The surface this binder covered was mostly helical, with a short stretch of loop at its edge, and it mixed hydrophobic side chains with acidic ones. It belonged to a DUF982 domain-containing protein from the Rhizobium/Agrobacterium group, and the binder was a nanobody. Every structure and binding effect you will meet here came from computation, not experiment.

The target's sequence: MERDNLHIFSPVIISLGDANPDRTISSVEEAAEELLTEWPIDDGDRYYEAVKACLDCITSNADPDFARTAFVQAAEEAGMSIKGDIFRHL

The starting nanobody: EVQLQASGGGLVQAGGSLRLSCAASGRTFSVKVMAWFRQAPGKEREFVTAITLSKGVTSYTDSVKGRFTISRDNAKNTVYLEMNSLKPEDTAVYYCATASSVLGLFSQSEGEYDYWGQGTQVTVSS

Backbone model:
């Protein structure tokens, strides 16, 4: 179930500020959940690009890294910080 | 334990319009996505469109893009399907369904949907 439905990418840690807990996102499905439920804006160009990228990955098996990149850009557009450089230990 | 009541179907000429409604009742706080599926005679039930209730993000099957519009009224726990430029191939029983995950917006499989209405017949004559 989870393996069949998850499109894994290198984790991204997002933060909206000290009052909000950090969120670790490691799959396209997790990114889509964030975008579609509690995302702070809903009219940004990067927001719509990220939703579309997640859709393309989930429905047509596009590269998860494309969705990851779009998600990071949507987080930056929304004023979130990207924490940690997880690529250091690849 | 969500009950869904679909209505608004009928007979219409090709090129015409119809508006379907689907009202949800019961334990609706768990509903994240509402969708329309349809089943033509002798065919499998297929996805038509869905909308997330929180952000209003929509998804459409290709054959209805530009002709059908889904919308929501969260105060009434109701979604609507505005169908324009109807074609004979749109003839089907239209079912509304709910999912408890926002990922239902992307999944076009009926197995991702928890509760189903009884359906409403749409017939498009040539």
């Amino acid at each position: 179930m989870e393996r069949d439905n998850l499109h894994i990418f290198s984790p991204v840690i997002i933060s909206l500020g000290d009052a909000n807990p950090d969120r670790t996102i490691s799959s396209v499905e997790e990114a889509a959940e964030e975008l579609l439920t509690e995302w702070p804006i809903d009219d940004g160009d990067r927001y719509y690009e990220a939703v579309k990228a997640c859709l393309d990955c989930i429905t047509s098996n596009a590269d998860p890294d494309f969705a990851r990149t779009a998600f990071v850009q949507a987080a930056e557009e929304a004023g979130m910080s990207i924490k940690g450089d997880i690529f250091r230990h690849l | 334990e969500v009950q869904l009541q679909a209505s608004g179907g009928g007979l219409v000429q090709a090129g015409g319009s119809l508006r379907l409604s689907c009202a949800a009742s019961g334990r609706t706080f768990s509903v994240k996505v509402m969708a329309w599926f349809r089943q033509a005679p002798g065919k499998e039930r297929e996805f038509v469109t869905a909308i997330t209730l929180s952000k209003g993000v929509t998804s459409y099957t290709d054959s209805v893009k530009g002709r059908f519009t889904i919308s929501r009224d969260n105060a009434k726990n109701t979604v609507y399907l505005e169908m324009n430029s109807l074609k004979p191939e749109d003839t089907a029983v239209y079912y509304c369904a709910t999912a408890s995950s926002v990922l239902g917006l992307f999944s076009q499989s009926e197995g991702e949907y928890d509760y189903w209405g009884q359906g409403t017949q749409v017939t498009v004559s040539s």

Positions are counted straight along each chain, without antibody numbering. At the outset, the binder's CDR2 and CDR3 loops converged on the target's L36, with CDR3 also reaching the target's E29, E33, L55 and I58. Each variant mutated the best binder so far, which I'll call the incumbent.

## Variant 1: positions 53, 99 and 106

We began with L to W at position 53, A to G at 99 and F to Y at 106. L53 and A99 had no steady contact, while F106, in CDR3, rested on the target's L36, L55 and I58. The model said these mutations weakened the interface. No reliable pose emerged. A hydroxyl might sit poorly on that hydrophobic patch, but any of the three could have been responsible.

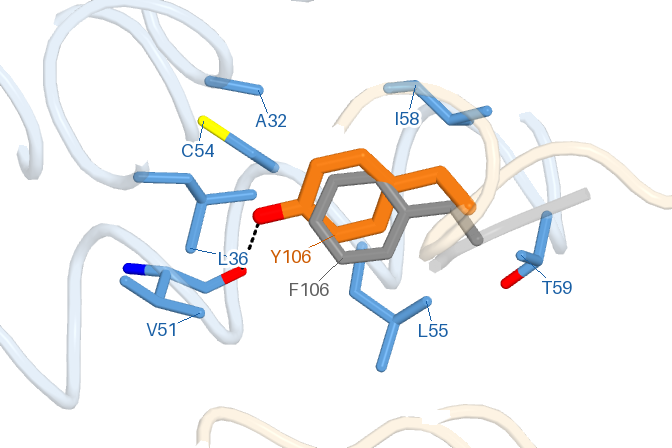
F to Y at position 106 near target L36, L55 and I58, with the old side chain gray, the new one orange and target residues blue. Throughout, dashed lines are the polar contacts of just the one model drawn; some don't hold up in repeat predictions, and the text doesn't count them.

## Variant 2: positions 55, 102 and 106

Next came K to L at position 55, V to N at 102 and again F to Y at 106. In CDR2, K55 lay against the target's L36, T37 and W39, hydrogen-bonding to W39's backbone. In CDR3, V102 touched the target's E33, L36 and T37. This variant was predicted to bind less avidly than the incumbent. Its placement was uncertain; losing lysine's amine or making the CDR3 contacts more polar might each have hurt.

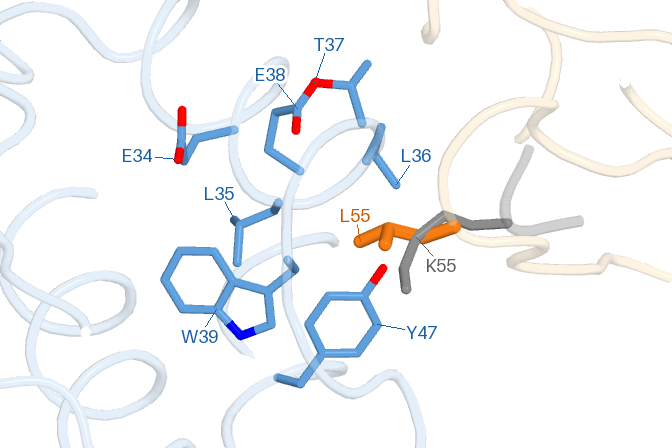
K to L at position 55, with target L36, T37 and W39.

## Variant 3: positions 55, 57 and 103

Here we had K to P at position 55, V to L at 57 and L to Y at 103. K55 held its bond to the target's W39, V57 touched the target's L36, and L103 its E29. For binding, the predicted result was a loss relative to the incumbent. The model settled on no pose. Proline cannot donate a hydrogen bond, which offers one possible explanation.

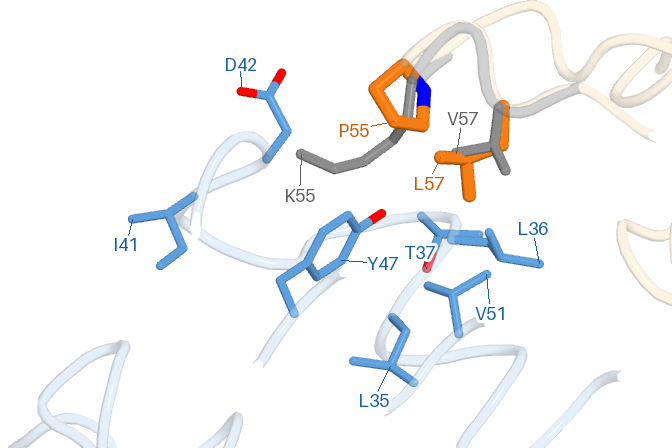
K to P at position 55 and V to L at 57, overlaid on the incumbent's pose near target L36 and Y47.

## Variant 4: position 106

Then came F to H at position 106 alone, replacing the ring that lay on the target's L36, L55 and I58. With histidine introduced, predicted affinity fell. There was no dependable pose, but I would infer that a polar ring suited those aliphatic side chains poorly.

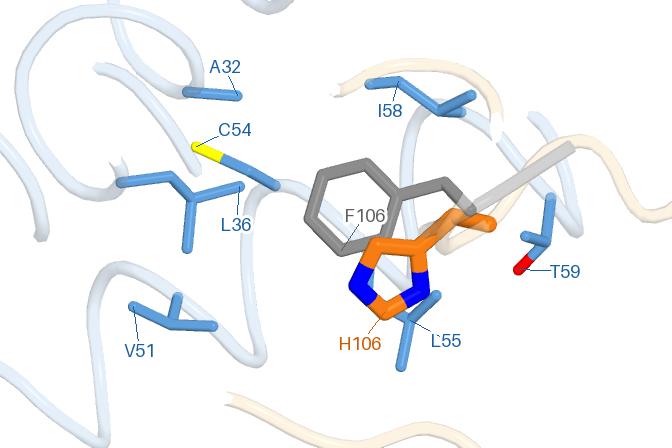
F to H at position 106, overlaid on the incumbent's pose beside target L36, L55 and I58.

## Variant 5: position 102

Now consider V to F at position 102, where valine nestled against the target's E33, L36 and T37. The model said this mutation weakened the interface. It could not place the binder with confidence. Perhaps a position so close against the helix had no room for a ring.

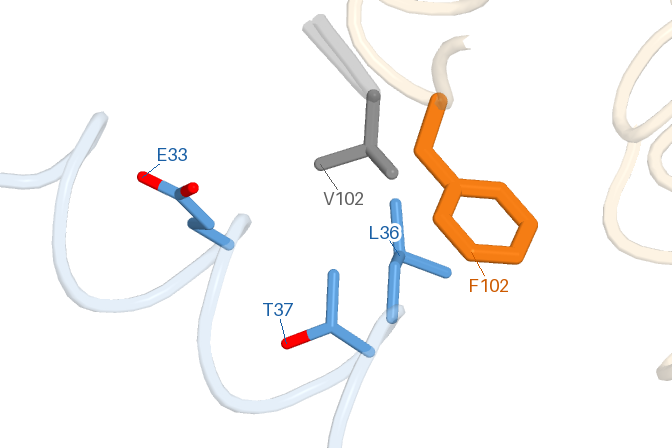
V to F at position 102, with target E33, L36 and T37.

## Variant 6: position 107

The mutation here was S to K at position 107, a CDR3 serine with no steady contact. This variant was predicted to bind more avidly than the incumbent, and it took over. The lysine leaned on the target's I58, and the binder's F106 gained contact with the target's C54. Lysine's long hydrocarbon stem probably extended the hydrophobic contact; no salt bridge appeared.

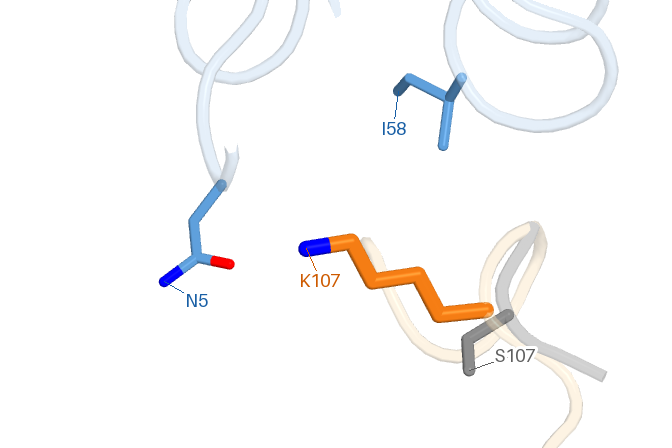
S to K at position 107, with target N5 and I58.

## Variant 7: positions 102, 106 and 107

This one combined V to I at position 102, F to Y at 106 and K to Q at 107. V102 touched the target's E33, L36 and T37, F106 spanned its A32, L36, V51, C54, L55 and I58, and K107 lay on I58. The computed result for binding was a large loss against the incumbent. No convincing pose remained. Tyrosine at 106 had now appeared in three losing variants, though never alone.

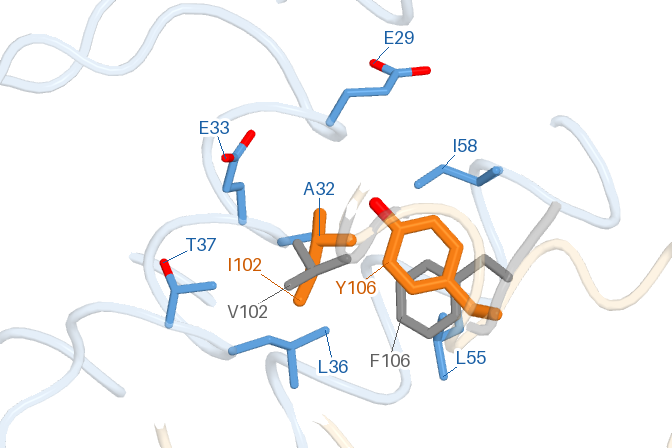
F to Y at position 106 and V to I at 102, with target E33, L36, L55 and I58.

## Variant 8: positions 54, 57 and 106

Next were S to A at position 54, V to F at 57 and F to I at 106. S54 hydrogen-bonded to the backbone of the target's L36, V57 touched that leucine, and F106 covered the hydrophobic patch. With these introduced, predicted affinity rose sharply, giving a new incumbent.

A54 now met the target's T37, F57 its L36 and Y47, and I106 just its L55 and I58. The binder's K32 gained a salt bridge, and its S101 a hydrogen bond, both to the target's E33. The binder's V102 traded the target's T37 for A32, and the binder's L105 left L36. The binder seemed to have reseated itself, and no single mutation could claim the credit.

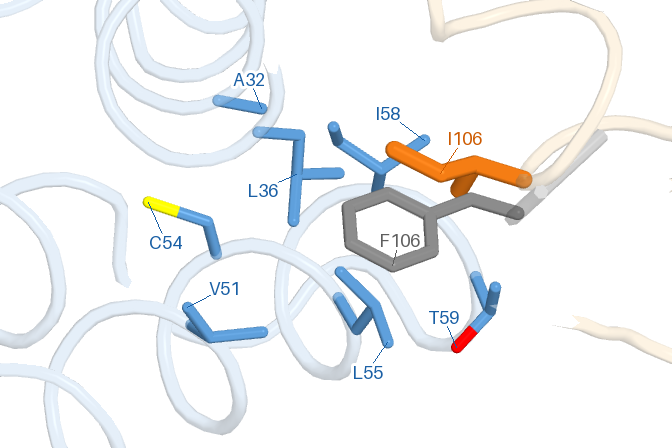
F to I at position 106, with target L36, L55 and I58.

## Variant 9: positions 57, 100 and 101

Here came F to E at position 57, S to K at 100 and S to R at 101. F57 lay on the target's L36 and Y47; S100 grazed the target's E33, and S101 hydrogen-bonded to it. The model said these mutations greatly weakened the interface. It offered no trustworthy pose. A charge on the hydrophobic surface, or crowding near E33, could have outweighed any attraction to that glutamate.

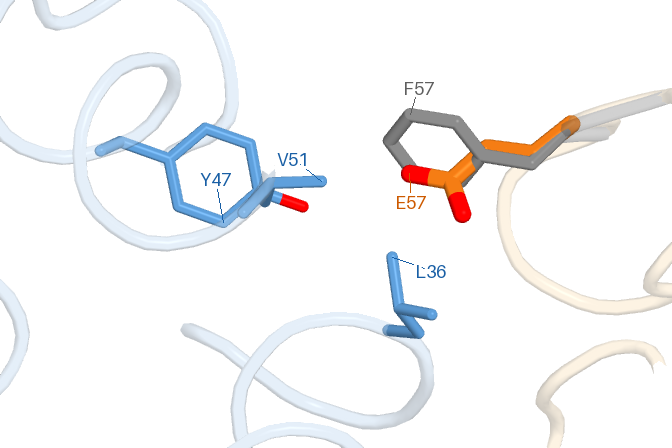
F to E at position 57, overlaid on the incumbent's pose near target L36, Y47 and V51.

## Variant 10: position 57

Then we had F to L at position 57 alone, replacing the ring on the target's L36 and Y47. This variant was expected to bind far less avidly than the incumbent. Leucine kept L36 but lost Y47. Being hydrophobic was apparently not enough here; the ring's reach to the tyrosine seemed to matter.

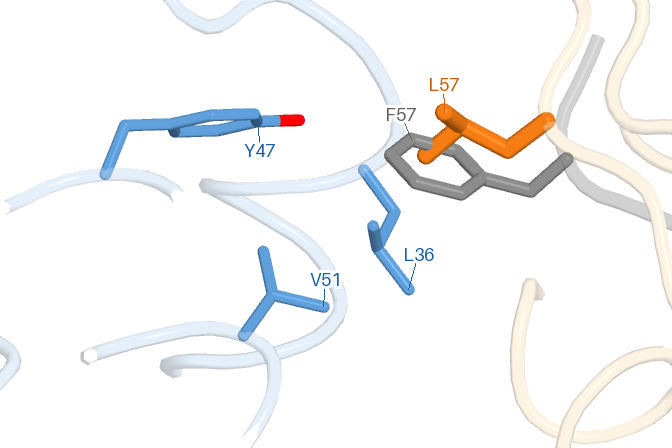
F to L at position 57, with target L36, Y47 and V51.

## Variant 11: positions 54, 55 and 106

This variant carried A to H at position 54, K to M at 55 and I to A at 106. A54 touched the target's T37, and I106 its L55 and I58. K55 lay along the target's L36, W39 and Y47, bonding to W39's backbone and forming a salt bridge with D42. In predicted binding, the result was a heavy loss relative to the incumbent.

H54 hydrogen-bonded to the backbone of the target's T37, while A106 kept its neighbours and added a backbone bond to the target's T59. But M55 merely touched the target's D42. The binder's K32 lost its salt bridge, and its V102 lost the target's A32 and a backbone bond to E33. The new bonds presumably could not repay those losses.

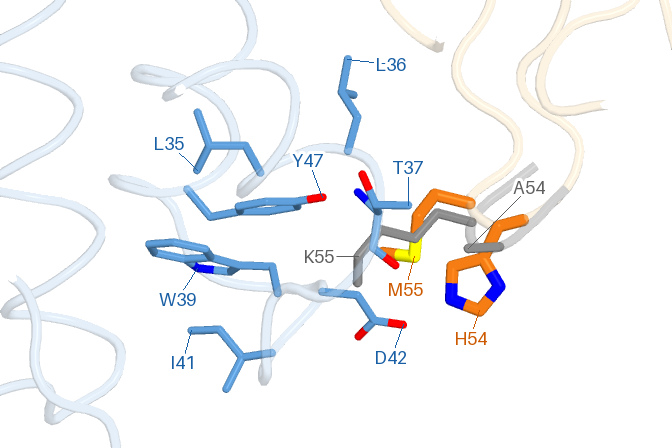
K to M at position 55 and A to H at 54, with target T37, W39 and D42.

## Variant 12: position 32

Over in CDR1 came K to R at position 32, where lysine formed the salt bridge with the target's E33. With arginine introduced, predicted affinity held steady, and the incumbent stayed. Arginine kept the bridge and also touched the target's T37. In this setting, either positive side chain seemed to serve.

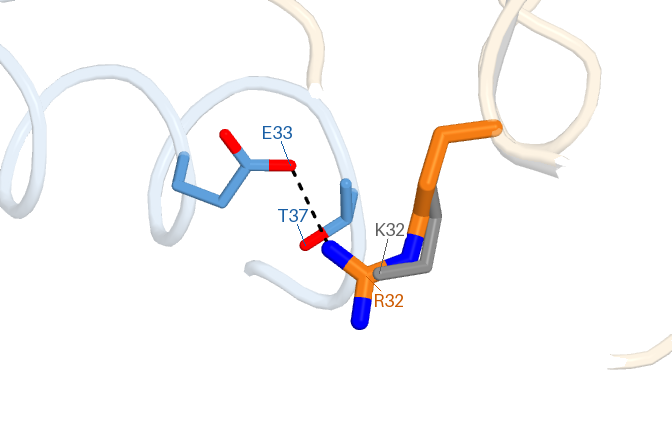
K to R at position 32, with target E33 and T37.

## Variant 13: position 106

Next was I to P at position 106, where isoleucine sat on the target's L55 and I58. The model said this mutation strengthened the interface, and it was carried forward. Proline kept both contacts. The binder's K32 gained the target's T37, while its S101 and V102 lost hydrogen bonds to the target's E33. Those contacts hardly explain a gain; proline may have stiffened CDR3 in a useful shape.

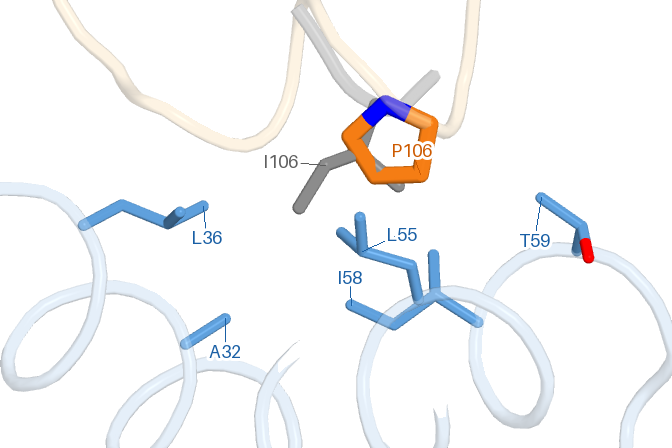
I to P at position 106, with target L55 and I58.

## Variant 14: position 32

We returned to K to R at position 32, with lysine now touching the target's T37 as well as bridging to E33. This variant was predicted to bind much less avidly than the incumbent. No firm pose was found. The same mutation had been neutral before P106, so perhaps the altered fit left less room for arginine.

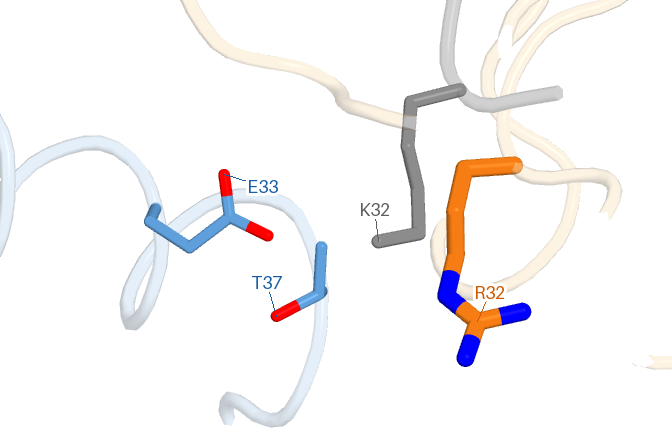
K to R at position 32 in the P106 background, with target E33 and T37.

## Variant 15: position 111

Then came G to N at position 111, a CDR3 glycine without steady contact. For binding, the predicted result was parity with the incumbent, which stayed. Asparagine only brushed the target's E2, probably too peripheral a contact to matter.

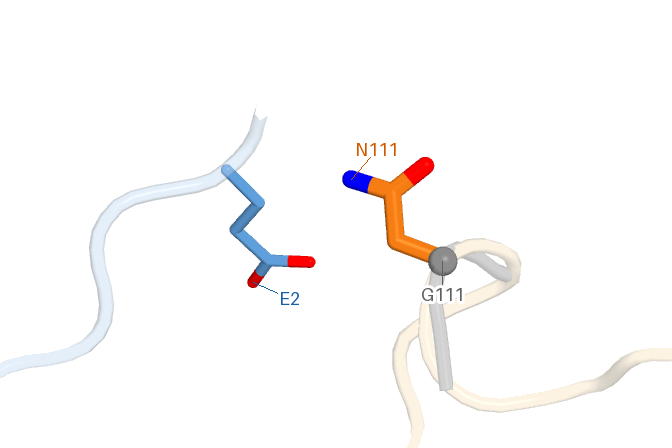
G to N at position 111, with target E2.

## Variant 16: positions 57, 102 and 106

Here we had F to M at position 57, V to L at 102 and P to L at 106. F57 lay among the target's L36, Y47, Y48 and V51, V102 on its A32, E33 and L36, and P106 on its L55 and I58. With these introduced, predicted affinity fell steeply. The pose was unresolved. All three replacements were hydrophobic, suggesting that shape mattered, though the blame could not be divided.

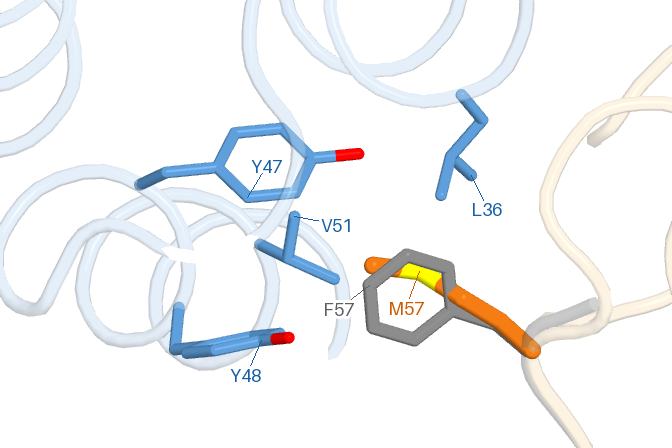
F to M at position 57, overlaid on the incumbent's pose with target L36, Y47, Y48 and V51.

## Variant 17: position 105

Consider next L to F at position 105, a CDR3 leucine that rested on the target's L55. The model said this mutation severely weakened the interface. It found no secure placement, perhaps because the wider, rigid ring could not fit where leucine had.

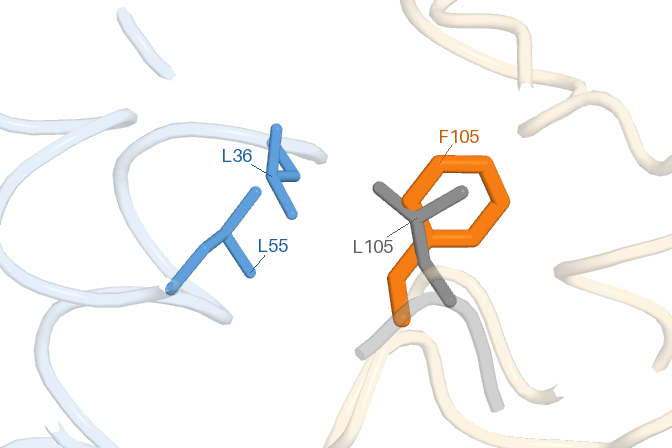
L to F at position 105, with target L36 and L55.

## Variant 18: positions 32, 103 and 111

This variant joined K to R at position 32, L to I at 103 and G to N at 111. K32 engaged the target's E33 and T37, L103 touched its E29, and G111 had no steady partner. The variant was expected to bind far less avidly than the incumbent. No clear pose emerged. Arginine alone had been costly in this background and could account for the loss, leaving isoleucine's effect unknown.

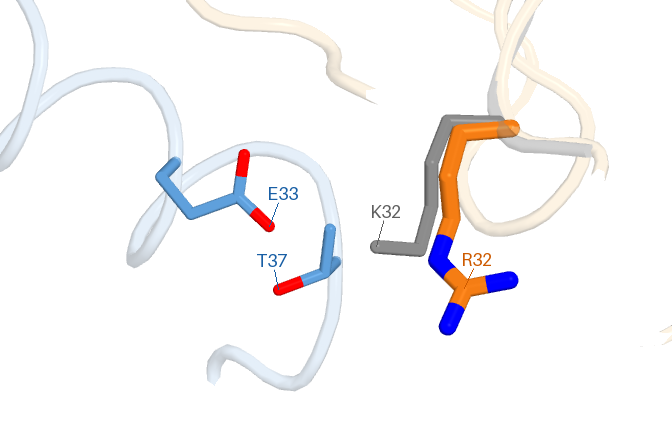
K to R at position 32, overlaid on the incumbent's pose with target E33 and T37.

## What the target asked of a binder

The best design was variant 13: EVQLQASGGGLVQAGGSLRLSCAASGRTFSVKVMAWFRQAPGKEREFVTAITLAKGFTSYTDSVKGRFTISRDNAKNTVYLEMNSLKPEDTAVYYCATASSVLGLPKQSEGEYDYWGQGTQVTVSS

It carried S to A at position 54, V to F at 57, F to P at 106 and S to K at 107. It was predicted to bind far better than the start, with moderate confidence in its interface.

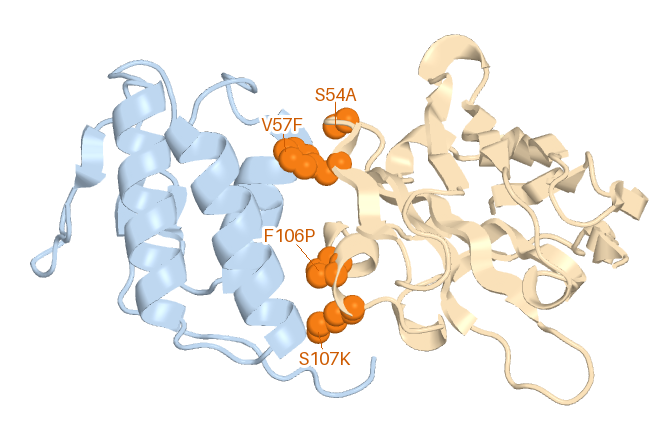
The whole final complex, with the target pale blue, the binder pale orange and side chains that differ from the start as orange spheres.

So what did the predictions favor? They favored an aromatic ring at binder position 57, covering the target's L36, Y47, Y48 and V51. Against the target's L55 and I58, they favored a compact proline at 106, flanked by leucine at 105 and lysine's long stem at 107. They kept a small valine at 102 against the target's A32, E33 and L36, and lysine at 32 pairing with the target's E33. Alanine at 54, lysine at 55 bonding to the target's W39 backbone, and leucine at 103 on the target's E29 completed the interface, though none was tested alone.

The predictions argued against a polar ring at 106, bulky rings at 102 or 105, and giving up the ring at 57. Once proline occupied 106, they also argued against arginine at 32, a mutation that had looked harmless in the previous incumbent.